Changing an antibody Fv against ribosomal protein L29

The target is 50S ribosomal protein L29 from Planctomycetota: MSIQNNHELAVTRKKLRLLEERVATLKGQSAADPHVRALTLRSLKSLVNQLREEIARYTAGMGARSTG

The starting Fv, with heavy chain (HC) and light chain (LC) each numbered sequentially: VH: EVQLVQSGRGLVRPGGSLRLSCAASGFLLMAYPMSWVRQGPGMGLEWVSTIFPNPSITYYVDSVKGRFTISRDNSKDTLFLHMTSLRAEDTAVYYCAKNNDIDSGLYSVDSWGQGTLVTVSS VL: DIVMTQSPSTLSASVGDRVTITCRASQSISSYLAWYQQKPGKAPKLLMYKASNLHTGVPSRFSGSGSGTEFTLTISSLQTDDFATYYCQKESSIRLTFGPGTKVEIK

Computed backbone of the complex, before any changes:
């Protein structure tokens, strides 16, 4: 999925912030099952990396529009 | 406010197929593991399946492996259960379930959908 | 695999009674146990987590205790709203393992 405009950028940035907050929360908690926490953190970090990459592509001008 | 609104209904014959859906609001679906739990007529609760934030990480109770597929569309905040090769013993109310977020690794359910009755009958 | 059991399977009580429901695990689950209430025709609701922690909005007449293999849910003074089936659940496993339930009926 790629970001097509500034509205989608804003939505994606909000999702990224919420995912990063979730990662921080999980790291700061005790773990009822360390294996389950590790799986969940890996899953979340994969999504964080995906969203960061999408944002970087758009902001580096790959999706940029002429500003006239 | 967390809400899980289920759609999909089913009266199907044995061997048939059905897809259940569950629309989430009030939380970011992609940030949580999500589960399906079912309850047969007059029966207790039985876990069916779980999907992790990375949707390639999925788990199933043995009795549904190869027949049911859990999935989700993170852009639409919707969870799915695709059921095939349905049997009479799959007749149940199916609940969409969100894991609580209080302690890492806790797998209790803090929000439930309203349930969808699936009836598999000749 | 860990088997969860509950006793009694059915319990009849009057409004105002103290009610105690027991859940047992076949192996130690530390304190990682949840309790749910389910009324006929409705989805379950989370009551307790980590054996003794009350979920938000649950009345204080509900309490939980135990660790290891034996756990109890107590309703200090039964109300008409408490007529329901109660399930325990091992909460530290991807496989959400539920007990068979305890039905509380008003006498």

The structures and binding effects described here, however plausible, are computed and not measured.

Step 1. Glycine in place of HC Ser104, in CDR-H3, versus the starting design: the predicted advantage goes to the variant. Serine hydrogen-bonds to the target loop at Gln29, Ser30 and Ala32 and lies against Arg37. Glycine only grazes that loop, and HC Leu106 loses its packing with target Ala32. The contacts do not explain the gain, though glycine may allow a more comfortable backbone conformation. This design becomes the reference, the best so far, on which the next swap is made.

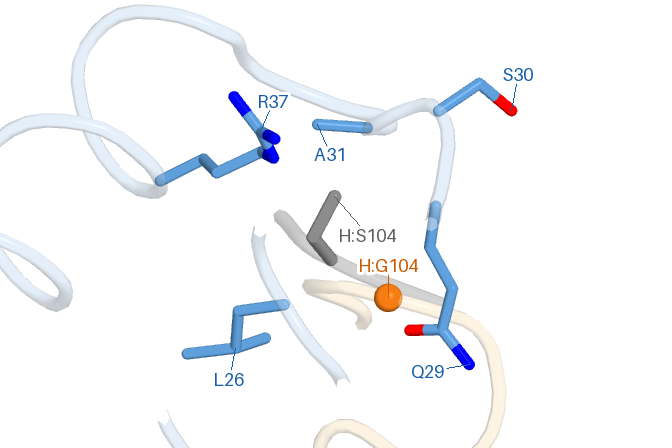
Glycine in place of HC Ser104 near target Gln29, Ser30 and Arg37, with the old side chain gray, the new one orange and target residues blue. Dashes in these pictures mark polar contacts in a single prediction; a bond that most other predictions lack is treated as absent in the text.

Step 2. For glycine in place of LC Ser92, in CDR-L3, the predicted call is better binding. Both residues merely brush target Ala32 and Asp33, with glycine also skimming Val36. Elsewhere, HC Phe52 gains packing with target Ser43, and HC Asp103 a backbone hydrogen bond to target Gln29. The benefit may therefore come from a small resettling of the interface. The swap joins the reference.

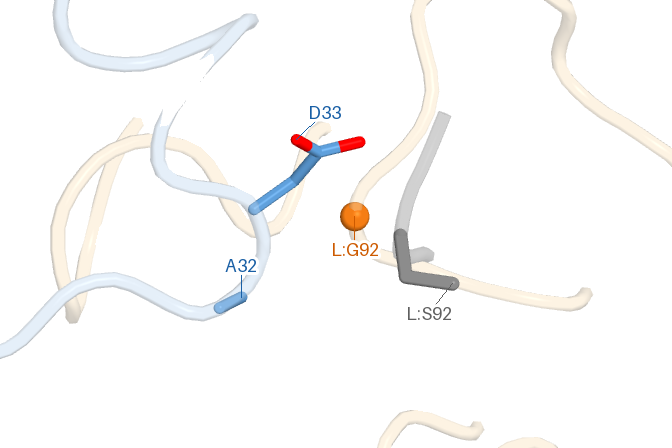
Glycine in place of LC Ser92, beside target Ala32 and Asp33.

Step 3. Putting glutamate in place of HC Asp101, in CDR-H3, is computed to be about neutral for binding. Aspartate forms a salt bridge with target Arg22, whereas the longer glutamate makes only glancing contact with Arg22 and Leu26. HC Asp103 also loses its bond to target Gln29. Neither interaction appears indispensable here. The reference stands.

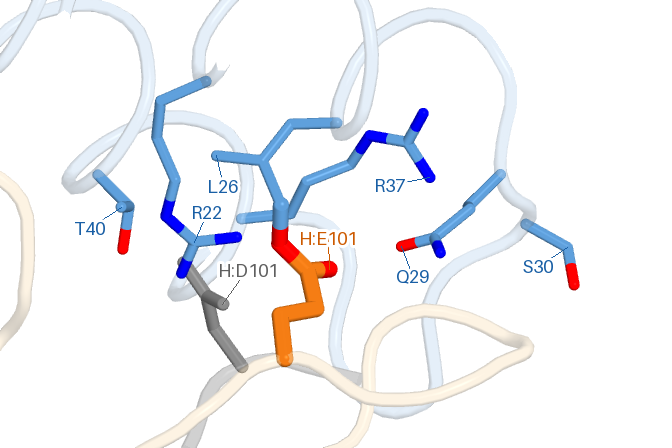
Glutamate in place of HC Asp101, with target Arg22, Leu26 and Thr40.

Step 4. Serine in place of HC Tyr32 (CDR-H1), phenylalanine in place of HC Leu106 and arginine in place of LC Tyr32 (CDR-L1) render the binder far less potent in the prediction. Phenylalanine reaches target Val36, and arginine adds a hydrogen bond to the backbone of target Ala32. Serine, however, gives up the tyrosine's contact with target Arg22. Removing an aromatic ring from beside that arginine is a plausible cost, but no swap is isolated. None is kept.

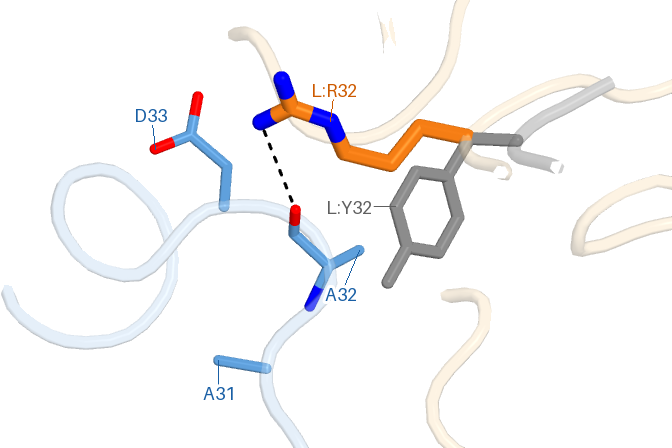
Arginine in place of LC Tyr32, near target Ala31, Ala32 and Asp33.

Step 5. Should glycine be adopted in place of LC Ser93, in CDR-L3, the target is expected to be held about as tightly. A faint contact with target Val36 gives way to a backbone hydrogen bond with Asp33. A new bond need not bring a net gain, perhaps because it replaces one to water. The reference keeps serine.

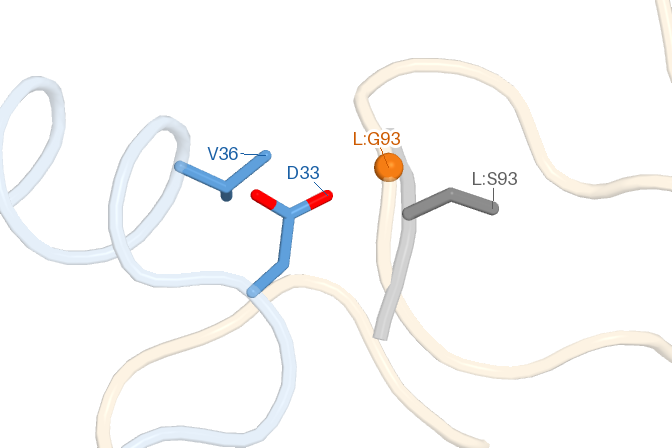
Glycine in place of LC Ser93, beside target Asp33 and Val36.

Step 6. Note that lysine in place of HC Met30, in CDR-H1, is expected to weaken the complex greatly. Methionine nestles against the target's helical Leu19 and Leu47. With lysine, no reliable bound arrangement emerges, so its contacts cannot be read. The likely difficulty is placing a charge on a hydrophobic patch, with the positive target Lys15 also close by. Methionine stays.

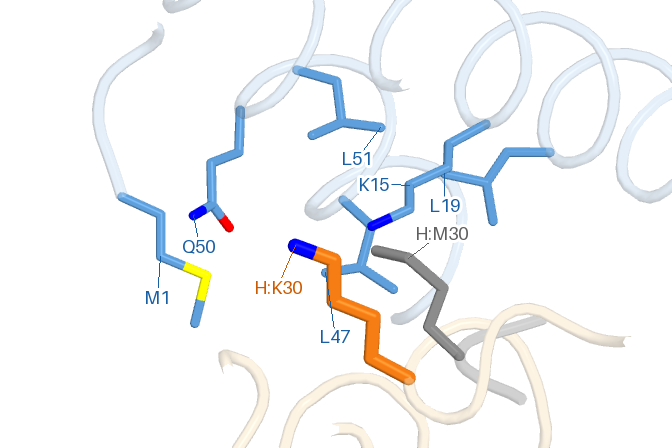
Lysine in place of HC Met30, among target Lys15, Leu19, Leu47 and Leu51.

Step 7. Isoleucine in place of HC Phe52, in CDR-H2, versus the reference: the predicted advantage lies with the reference. The phenyl ring spans Leu39, Thr40 and Ser43 along a target helix. Isoleucine retains only Leu39, and neighboring HC Pro53 loses target Ser43. Hydrophobicity alone seems insufficient without the ring's breadth, and the swap is dropped.

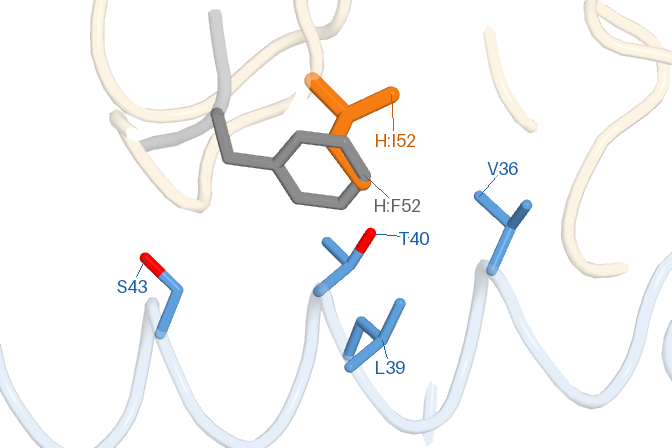
Isoleucine in place of HC Phe52, facing target Leu39, Thr40 and Ser43.

Step 8. For glycine in place of HC Leu28 (CDR-H1), leucine in place of HC Ile57 (CDR-H2) and isoleucine in place of HC Asp101, the computed call is much worse binding. Glycine forfeits the packing against target Lys15, Leu18 and Leu19, while position 57 remains peripheral. Isoleucine cannot form the salt bridge to target Arg22, although HC Tyr32 now hydrogen-bonds to that residue. HC Gly104 also loses a bond to target Gln29. Since step 3 tolerates losing the salt bridge, the missing leucine is the stronger suspect, though unproven. The reference is unchanged.

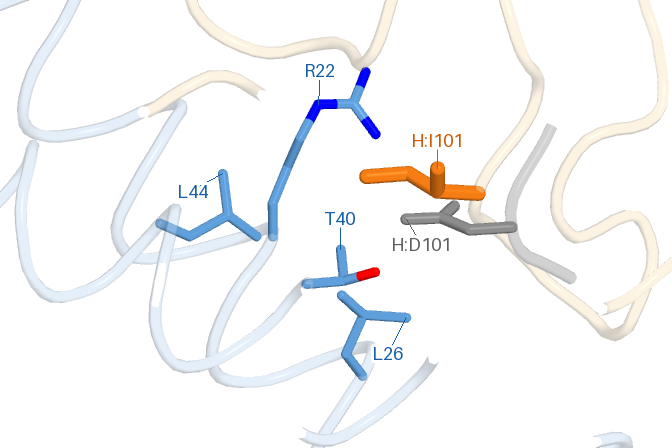
Isoleucine in place of HC Asp101, with target Arg22, Leu26, Thr40 and Leu44.

Step 9. The combination of serine in place of HC Tyr32, isoleucine in place of HC Leu106 and alanine in place of LC Gly92 is predicted to hurt binding. Isoleucine gains packing with target Val36, and alanine stays at the margin near Ala32 and Asp33. As in step 4, serine leaves target Arg22 without the tyrosine ring. This points to the tyrosine, but both steps also alter position 106. The set is discarded.

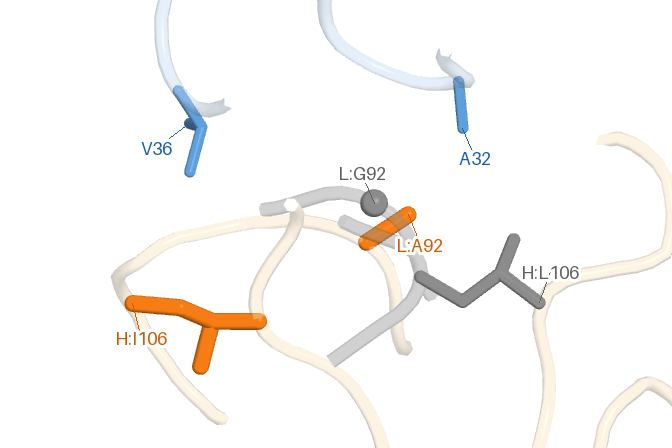
Alanine in place of LC Gly92 and isoleucine in place of HC Leu106, near target Ala32 and Val36.

Step 10. Histidine in place of HC Pro33 (CDR-H1) and aspartate in place of HC Ser56 (CDR-H2) make the binder more potent, as modelled. Proline has no lasting target contact, whereas histidine both rests against target Thr40 and hydrogen-bonds to it. A polar ring suits threonine, which offers a methyl group and a hydroxyl. Position 56 stays off the target, so histidine is the likelier contributor, although it is not tested alone. Both enter the reference.

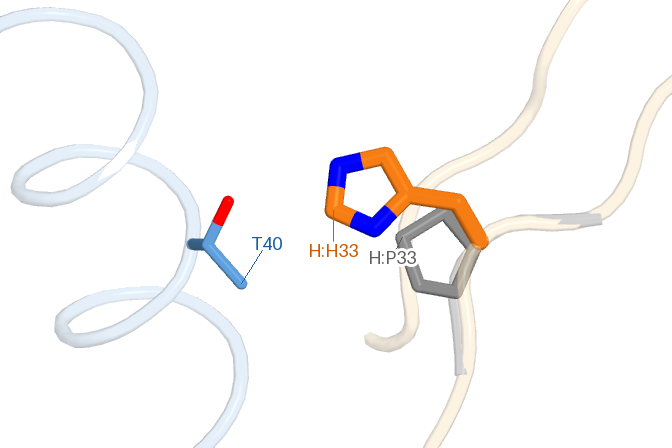
Histidine in place of HC Pro33, beside target Thr40.

Step 11. Should aspartate in place of HC Met30, leucine in place of HC Gly105 (CDR-H3) and serine in place of LC Tyr32 be adopted, the predicted hold on the target is far weaker. Aspartate makes a salt bridge with target Lys15 but abandons Leu19 and Leu47, and serine loses target Ala32. The result comes despite new packing by leucine against target Leu26, Val36, Arg37 and Thr40. Read with step 6, it suggests that position 30 suits neither charge, though the other swaps may share the cost. None is carried forward.

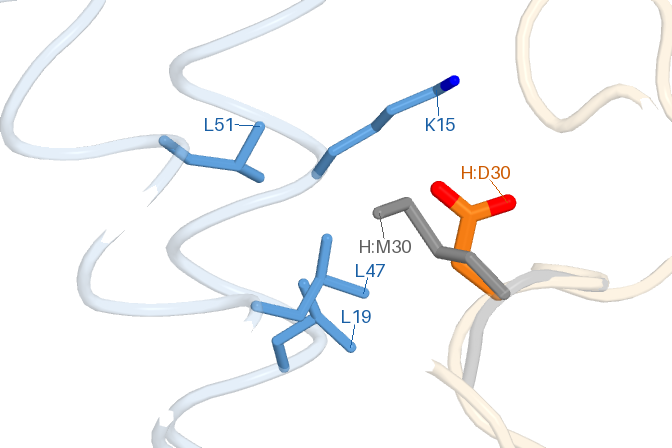
Aspartate in place of HC Met30, among target Lys15, Leu19, Leu47 and Leu51.

Step 12. Glutamate in place of HC Asp101, now on the reference containing HC His33, is expected to leave the complex about as stable. This time glutamate preserves the packing and salt bridge with target Arg22, while HC Gly104 loses a backbone bond to target Ser30. The two acids appear interchangeable, and aspartate remains.

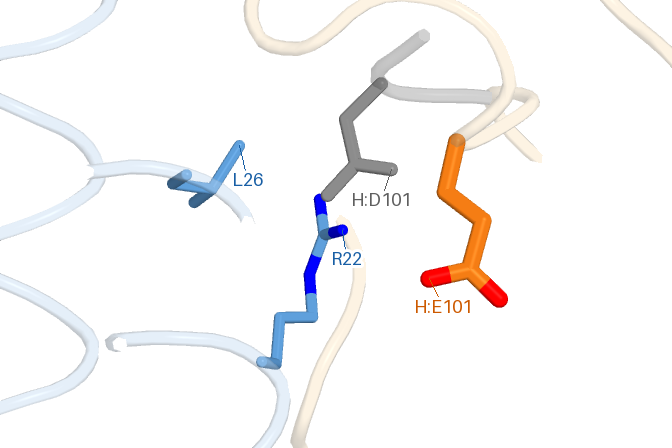
Glutamate in place of HC Asp101, near target Arg22 and Leu26.

Step 13. Histidine in place of HC Phe52, glutamate in place of HC Ile102, arginine in place of HC Gly104 and glutamate in place of HC Tyr107, versus the reference: the prediction favors the reference. Histidine keeps target Leu39 and Thr40 and hydrogen-bonds to the latter, but HC His33 loses its own bond there, and HC Asn54 loses target Ser43. All the newly charged CDR-H3 residues disengage. Gone are the glycine's backbone bonds to target Gln29 and Ser30 and the tyrosine's hold on Val36 and Thr40. These losses plausibly add up, and the set is left behind.

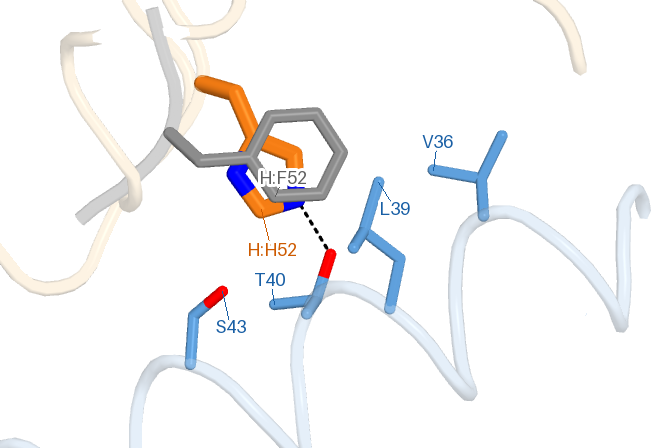
Histidine in place of HC Phe52, facing target Leu39, Thr40 and Ser43.

Step 14. For asparagine in place of HC His33, valine in place of HC Ile57, glutamine in place of HC Asp101 and proline in place of LC Ile94 (CDR-L3), the predicted call is worse binding. Asparagine scarcely reaches target Thr40, and glutamine exchanges the salt bridge to target Arg22 for a hydrogen bond. Valine loses a faint touch on target Ser43, while proline maintains packing with Val36. Losing the histidine's grip is an explanation consistent with step 10, but it is not isolated. The reference stands.

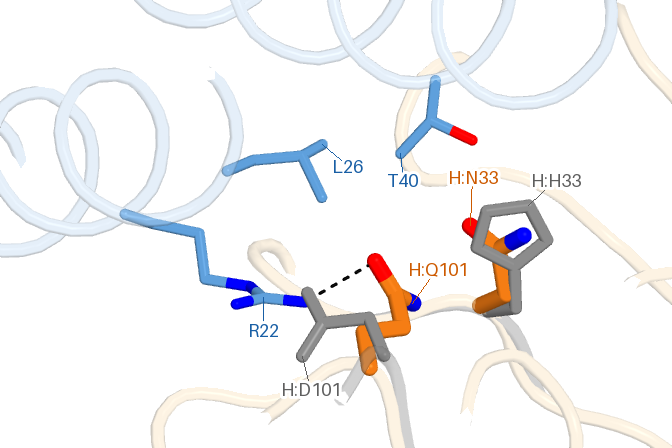
Glutamine in place of HC Asp101 and asparagine in place of HC His33, with target Arg22, Leu26 and Thr40.

Step 15. Putting serine in place of HC Leu106 is predicted to be roughly neutral for binding. Neither side chain engages the target steadily, which probably explains the tolerance. HC Gly104 loses its backbone bond to target Ser30 without evident cost. Leucine stays in the reference.

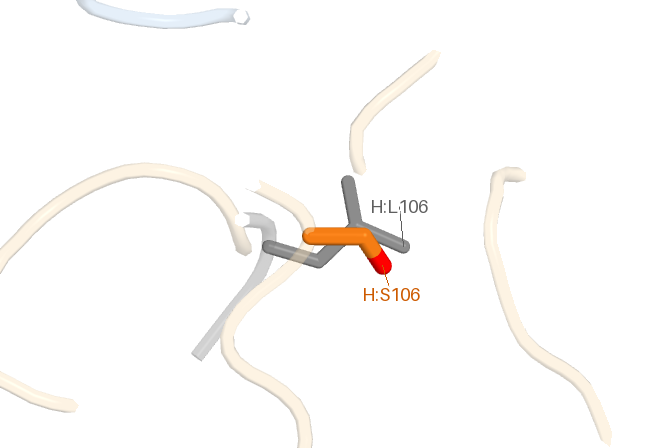
Serine in place of HC Leu106, with no target residue near enough to be drawn.

Step 16. Phenylalanine in place of HC Leu29 (CDR-H1), asparagine in place of HC Ile57 and glutamate in place of HC Asp101 render the binder more potent by prediction. Glutamate keeps the salt bridge to target Arg22, and neither of the other new residues makes steady contact. HC Asn54, however, gains a hydrogen bond to target Ser46. Because glutamate alone is neutral, the other swaps may help by adjusting the loops. All three join the reference.

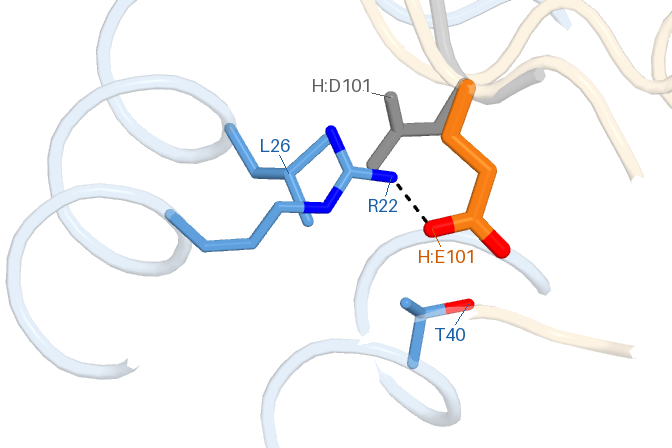
Glutamate in place of HC Asp101, with target Arg22, Leu26 and Thr40.

Step 17. Should glycine in place of HC Ala31 (CDR-H1), leucine in place of HC Asn99 (CDR-H3), serine in place of HC Leu106 and valine in place of LC Gly92 be adopted, the target is expected to be held more tightly. Where alanine only skims the target, glycine makes a backbone hydrogen bond to Arg22. The other new residues touch lightly or not at all. HC Asp103 gains packing with target Ser30 and HC Gly104 a backbone bond with target Asp33, while LC Ile94 loses target Val36. Closer backbone approach may explain the gain, but no single swap can be credited. All four are kept.

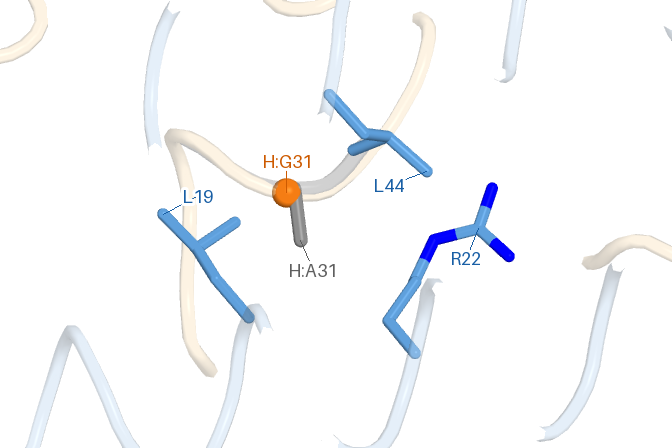
Glycine in place of HC Ala31, near target Leu19, Arg22 and Leu44.

The design from step 17 is the best overall, with a confidently modelled interface and far better predicted binding than the start. It carries HC Phe29, Gly31, His33, Asp56, Asn57, Leu99, Glu101, Gly104 and Ser106, with LC Val92.

Its sequence is: VH: EVQLVQSGRGLVRPGGSLRLSCAASGFLFMGYHMSWVRQGPGMGLEWVSTIFPNPDNTYYVDSVKGRFTISRDNSKDTLFLHMTSLRAEDTAVYYCAKLNEIDGGSYSVDSWGQGTLVTVSS VL: DIVMTQSPSTLSASVGDRVTITCRASQSISSYLAWYQQKPGKAPKLLMYKASNLHTGVPSRFSGSGSGTEFTLTISSLQTDDFATYYCQKEVSIRLTFGPGTKVEIK

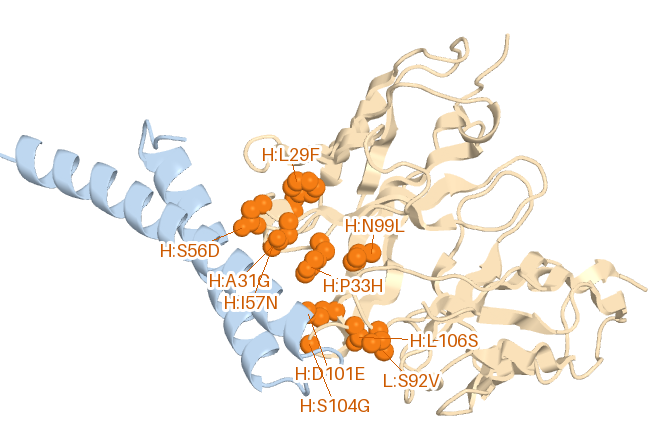
The whole final complex, with the target pale blue, the binder pale orange and side chains that differ from the start as orange spheres.

Against this target, the predictions favor hydrophobic side chains at HC 28 and 30, covering the helical patch formed by target Lys15, Leu18, Leu19, Leu47 and Leu51. They favor a broad ring at HC 52 across target Leu39, Thr40 and Ser43, with HC Pro53 and Asn54 continuing along that helix. The best designs meet target Thr40 with HC His33 and Tyr107, and Arg22 with HC Tyr32, the backbone of HC Gly31 and either acid at HC 101. At the target loop from Gln29 to Asp33, they use glycine at HC 104 for backbone hydrogen bonds, with LC Tyr32 against Ala32.

The clearest things to avoid, by these predictions, are lysine at HC 30 and isoleucine at HC 52. Evidence from combined swaps also argues against an acid at HC 30, shrinking HC Leu28 or either chain's Tyr32, and adding charges at HC 102, 104 and 107. In these models, designs that gain a polar bond while giving up established packing tend to fare worse.